Tuning a nanobody against a DUF1353 protein

The target is a bacterial DUF1353 domain-containing protein: MTPAGRTELPGIGVVVPLGRIKEICLAHGLSELWRKIEADPPPRPFKSDGCSLWFDAWEGTDLYPACFLHDLKYWAGRDDDDPAERLIADAELMIDVARAGEPRMAEIMFQGVRVGGHPVFRRSFSWGFGRR

The starting nanobody, numbered sequentially along its chain, is: EVQLLESGGGEVQPGGSLRLSCAASGFTVSNAILSWYRQAPGKQREWVSTILFRDLTFYAESVKGRFTISRDNAKNTLYLQMSSLRAEDTAVYYCAKSNLYNTDDSGSFRSWGQGTLVTVKP

Predicted starting complex, target first:
């Protein structure tokens, strides 16, 4: 899940400075996300709610990294983004959780984030929560 | 190396149908996020449709009910079946392997095809 040679992700609720967000984006192949953030930084600080009411670990598989990256994409979202950007961010969550070894949980989590009122979003705001 | 090659564009009358193809190499379409986008003259590129694994499909509101995205895993090819075409569907259509935010340090972006032109005659 997490690329080798990078530090562990900040914990749930930890405010993450932009310099650390850059390191995380580059370590996880999210250079386009970093360019979006760099060009127009969200005014609110980033912190992850993890997987919220779902488990951050499931049957010995750590799901927190997938949820952290998903939260980061949502935080950086913009009101004028193409609707596909949230869809693809949600699909990337599903792929990340499935690649971690939990394909059925991946589908459940995907459907949950698509509904918008699901427990995953209880502590996180909708798409673009770093800009409201 | 990932490559995507669109084909099947052309001129069509309003209300007509057309099927676009996107031949993929360098990766397996069955496990990828694959999308169609389009760019009309003088407009920004806009999302048209996305297909996920297990053939879950999603469509922009402007094309829902008229366009169908699909893939053939044996041919490693993505399709867009377009019907009930309108003048506003005139655009260059691109397939993409979605790495929505990914790029490398060399400045490479997500993988795009070169596009195929669809013209709906007035």
């Amino acid at each position: 899940m997490t690329p080798a040679g990078r530090t562990e992700l900040p914990g749930i609720g930890v405010v993450v400075p932009l310099g650390r967000i850059k390191e995380i984006c580059l370590a996880h192949g999210l250079s386009e996300l970093w360019r979006k953030i760099e060009a127009d930084p969200p005014p609110r600080p980033f912190k992850s709610d993890g997987c919220s009411l779902w488990f951050d670990a499931w049957e010995g598989t750590d799901l927190y990294p997938a949820c952290f990256l998903h939260d980061l994409k949502y935080w950086a979202g913009r009101d004028d983004d193409d609707p596909a950007e949230r869809l693809i961010a949600d699909a990337e969550l599903m792929i990340d959780v499935a690649r971690a070894g939990e394909p059925r949980m991946a589908e459940i989590m995907f459907q949950g984030v698509r509904v918008g009122g699901h427990p995953v979003f209880r502590r996180s705001f909708s798409w673009g929560f770093g800009r409201r | 190396e990932v490559q995507l090659l669109e084909s099947g564009g052309g001129e069509v009358q309003p209300g007509g149908s057309l099927r676009l193809s996107c031949a993929a190499s360098g990766f397996t379409v069955s496990n990828a996020i694959l999308s169609w986008y389009r760019q009309a003259p003088g407009k920004q590129r806009e999302w048209v449709s996305t297909i996920l694994f297990r053939d879950l499909t999603f469509y922009a509101e402007s094309v829902k009910g008229r366009f169908t995205i699909s893939r053939d895993n044996a041919k490693n090819t993505l399709y867009l079946q377009m019907s009930s075409l309108r003048a506003e569907d005139t655009a260059v259509y691109y397939c993409a392997k979605s790495n929505l935010y990914n790029t490398d340090d060399s400045g490479s972006f997500r993988s795009w095809g070169q596009g195929t032109l669809v013209t709906v005659k007035p």

Every structure and binding effect here comes from computation rather than experiment.

True or false: I33F with F109W would boost affinity for the target. False; predicted affinity stays level, and the starting design remains the baseline. In CDR1, F33 keeps isoleucine's contacts with target A91 and I95 and adds I88. In CDR3, W109 gives up target E32 and only grazes E85, so gains and losses may cancel.

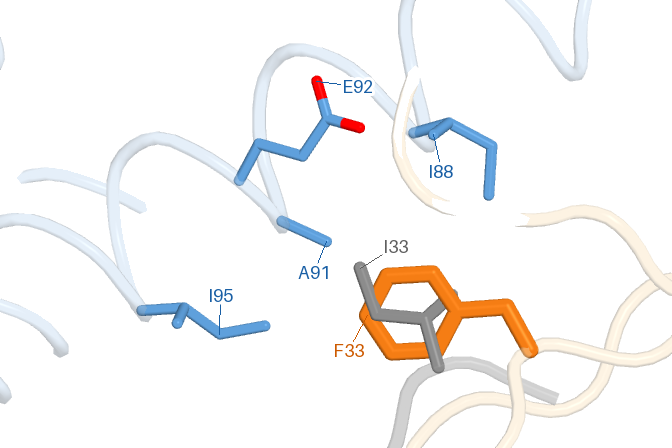
I33F beside target I88, A91 and I95, with the old side chain gray, the new one orange and target residues blue. In every panel, a dashed line is a polar contact in that particular model; the text counts only contacts that most of the models share.

Does L52Y with T103H improve recognition of the target? No, predicted recognition worsens sharply, with no reliable bound pose. CDR2's L52 lay against target A91 and F110, while T103 had no steady partner. Tyrosine may crowd that nonpolar patch, though neither mutation is tested alone.

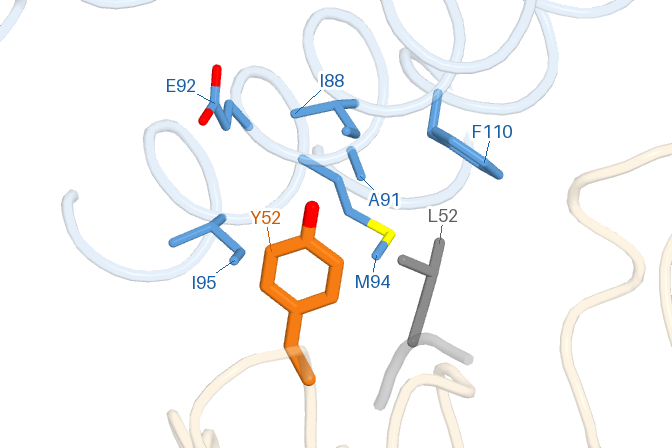
L52Y near target A91, M94 and F110.

Is a colleague right that the I33R, N102Y variant binds more poorly than the baseline? Yes, predicted binding is far weaker, and the model cannot place it confidently. I33 touched target A91 and I95, and N102 touched target G29. Burying arginine's charge among nonpolar groups is plausibly costly, but the tyrosine could also contribute.

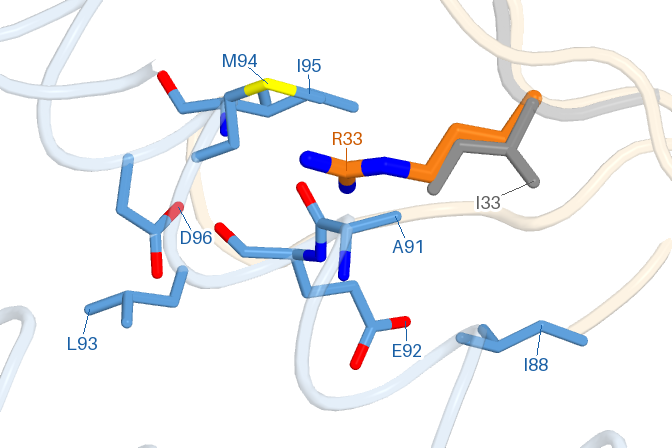
I33R, laid onto the earlier pose, near target A91, E92 and I95.

Any binding penalty from F53Y, R54K and L56I? Yes, a large predicted penalty, with no dependable pose. In the baseline, F53 rests on target M94 and I95, R54 forms a salt bridge with target E107, and L56 skims target F110. Even conservative mutations alter shape and hydrogen bonding, which this stretch of CDR2 may tolerate poorly.

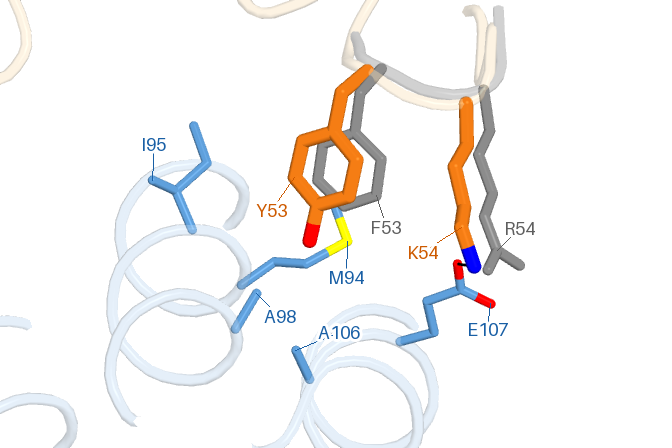
F53Y and R54K near target M94, I95 and E107.

Does T103S with S108N leave binding intact? Yes, predicted binding improves, and this becomes the baseline. Neither position had a steady partner; now S103 brushes target G29 and N108 brushes target E32. Framework Y37 gains a hydrogen bond to target D82, while binder I33 leaves target A91 and I95. The light new touches hardly explain the gain, which may reflect a wider resettling.

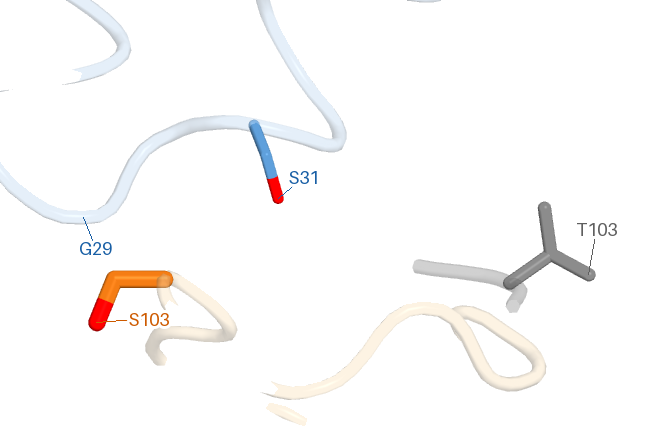
T103S near target G29 and S31, with the old binder laid onto the new pose.

True or false: S106Y would raise affinity. False; predicted affinity goes down. Serine grazed target R35, whereas tyrosine finds no lasting partner. Binder R110 also loses its salt bridge to target E85, perhaps outweighing a new backbone hydrogen bond between binder Y101 and target E92.

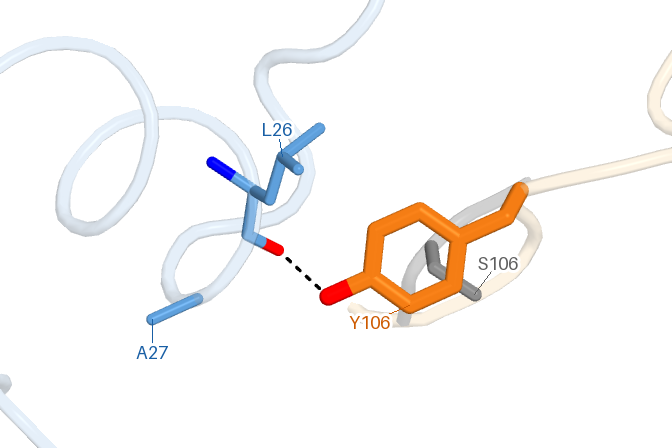
S106Y near target L26 and A27, with the old binder laid onto the new pose.

Does I33F with S103T confer better recognition? No, modelled recognition worsens. Position 33 trades target I88 for A91 and I95, while position 103 still brushes target G29. Binder S98 also loses target I88, and binder L52 loses target F110, so the ring may disturb its neighbours here.

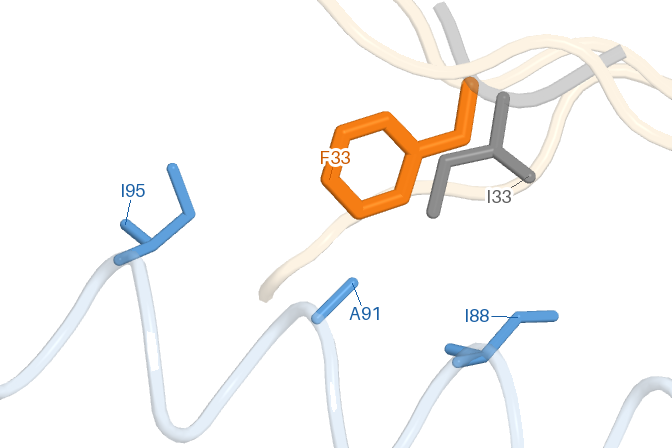
I33F beside target I88, A91 and I95.

Is it true, as a colleague suspects, that L100Y weakens binding? Yes, the prediction agrees. CDR3's leucine lay against target E92 and I95; tyrosine keeps E92 but exchanges I95 for a hydrogen bond to D96. Binder F109 also leaves target I88. The new polar bond apparently cannot repay the lost nonpolar packing.

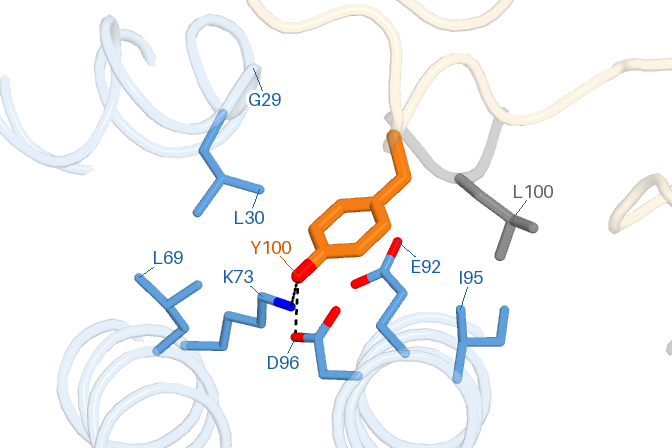
L100Y near target E92, I95 and D96.

Any penalty from combining F58Y, S103T and F109W? Yes, predicted binding falls steeply, and no convincing pose emerges. F58 sat against target L87 and F110, S103 grazed target G29, and F109 met target E32, E85 and I88. Enlarging both rings may strain the fit, but this step cannot single out a cause.

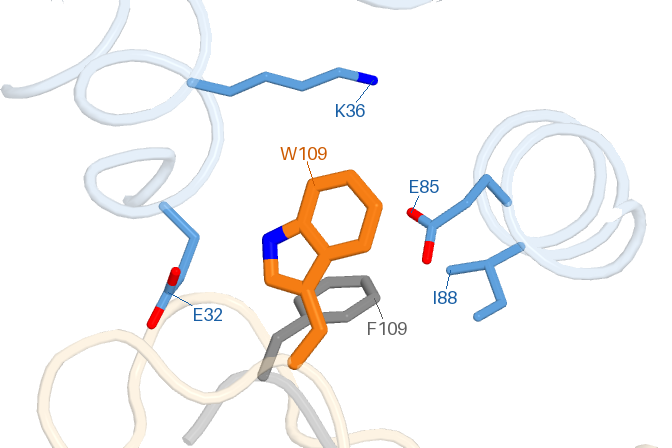
F109W, laid onto the earlier pose, near target E32, E85 and I88.

Do R54N, F58Y and F109W leave binding intact? No, they impair predicted binding. Neutral N54 cannot keep the salt bridge to target E107, and Y58 holds target L87 but loses F110. The pose shifts: W109 leaves target E85 and I88 for L30, L33 and K73, keeps E32, and makes a backbone hydrogen bond with G29. Binder Y37 loses target D82, so the new contacts seem to cost anchors elsewhere.

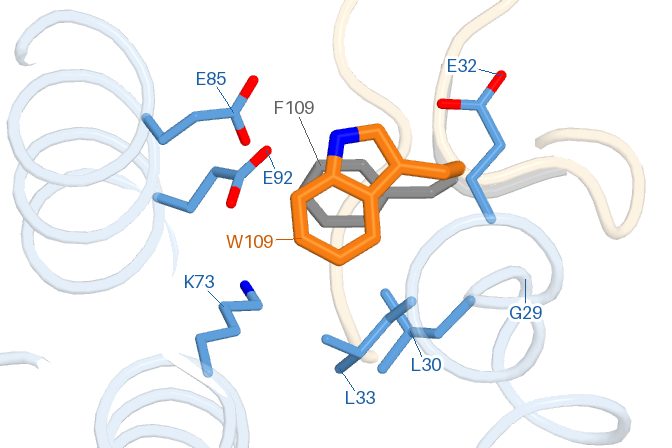
F109W near target G29, L30, E32, L33 and K73, with the old binder laid onto the new pose.

True or false: F58Y, S98H and S103T together would boost affinity. True, predicted affinity goes up, and all three enter the baseline. Y58 retains only target L87, H98 meets target I88 as serine did, and T103 moves from target G29 toward I95 and R99. Binder Y101 gains target L69 and K73, so a better seated CDR3 may explain the result despite some lost contacts. No single mutation can claim the credit.

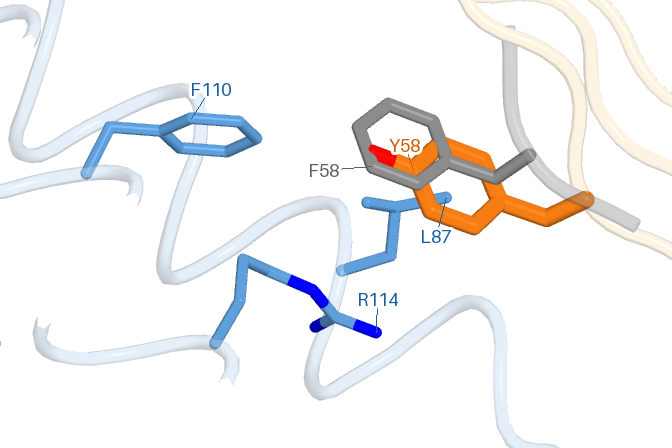
F58Y near target L87, F110 and R114.

Do L52I, F53W and Y101F improve recognition? No, computed recognition is much worse, and the pose becomes uncertain. L52 touched target L87 and F110, and F53 touched target A91 and M94. Y101 nestled among target L30, L69, K73 and E92 and hydrogen bonded to D96. Removing its hydroxyl could hurt, as could reshaping the two CDR2 side chains.

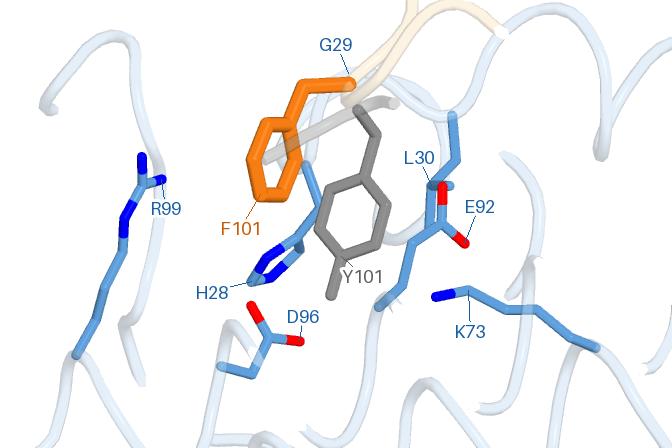
Y101F, laid onto the earlier pose, near target L30, K73, E92 and D96.

Is a colleague right to expect poorer binding from I33F alone? No, it is predicted to bind more strongly and becomes the baseline. Isoleucine reached only target I88; phenylalanine spans I88, A91 and I95 along one helix face. Binder T103 gains a hydrogen bond to target R99, although binder L52 loses target F110. This variant differs from the earlier I33F, S103T one only by Y58 and H98, suggesting that the ring's value depends on its surroundings.

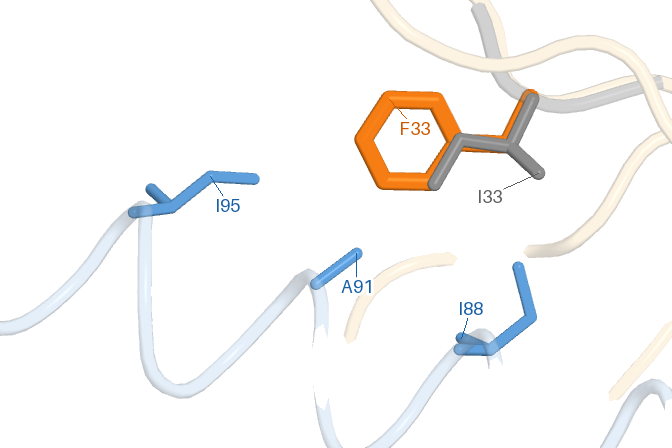
I33F with target I88, A91 and I95.

Any binding penalty from L52G with Y101M? Yes, the predicted penalty is large. Glycine has no side chain to cover target L87. Methionine keeps target L30 and E92 but loses L69, K73 and the hydrogen bond to D96. Binder T103 also loses its bond to target R99. Both mutations strip away contacts, so both may contribute.

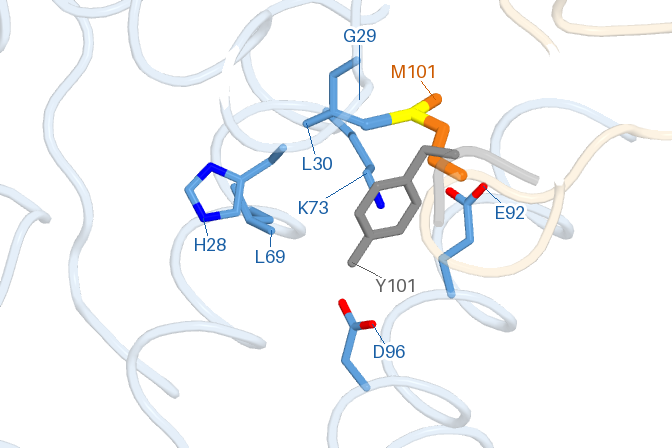
Y101M near target L30, L69, K73, E92 and D96.

Does N102S with N108S leave binding intact? Yes, predicted binding is essentially untouched, and the baseline stays. Position 102 switches its hydrogen bonding from target D96 to R99, while position 108 still skims target E32 and R35. The new bonds may offset those lost between binder T103 and target R99 and between binder F109 and target E32.

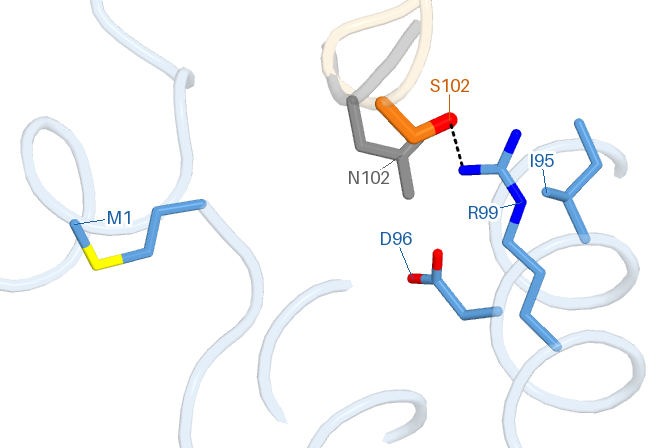
N102S near target D96 and R99.

True or false: F109I would increase affinity. False; predicted affinity stays level, so F109 is kept. Isoleucine still touches target E32 but loses the backbone hydrogen bond to it and the contact with target L33. Binder R110 also loses its salt bridge to target E85. The contacts do not explain why this costs so little.

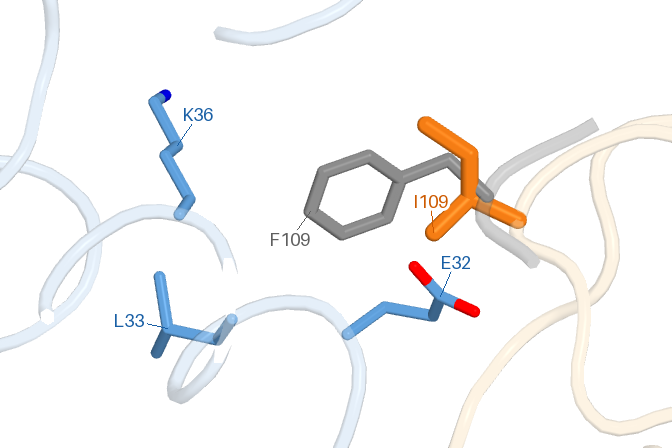
F109I near target E32, L33 and K36.

The best design carries I33F, F58Y, S98H and S108N, with position 103 back to threonine, and is predicted to bind far better than the start: EVQLLESGGGEVQPGGSLRLSCAASGFTVSNAFLSWYRQAPGKQREWVSTILFRDLTYYAESVKGRFTISRDNAKNTLYLQMSSLRAEDTAVYYCAKHNLYNTDDSGNFRSWGQGTLVTVKP

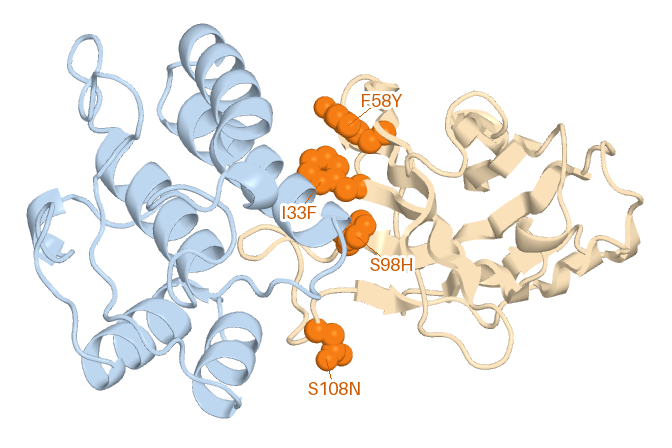
The final complex, with the target pale blue, the binder pale orange and side chains that differ from the start as orange spheres.

The predictions favor a binder that covers the target's helical stripe of L87, I88, A91, M94 and I95 with nonpolar and aromatic side chains: F33, L52, F53 and Y58, alongside H98. F33 helps only in the design that already has Y58 and H98. Tyrosine suits binder position 101, where it both packs among target L30, L69, K73 and E92 and hydrogen bonds to D96. Around this core, the favored design meets target acids with complementary partners: binder R54 with target E107, binder Y37 with target D82, and binder R110 with target D82 and E85.

Small polar residues serve at binder positions 102, 103 and 108, and phenylalanine or isoleucine at 109. The predictions disfavor tyrosine at 100 or 106. On the less certain evidence of combined mutations, they also argue against arginine at 33, tryptophan at 109, and replacing L52, F53, R54 or Y101.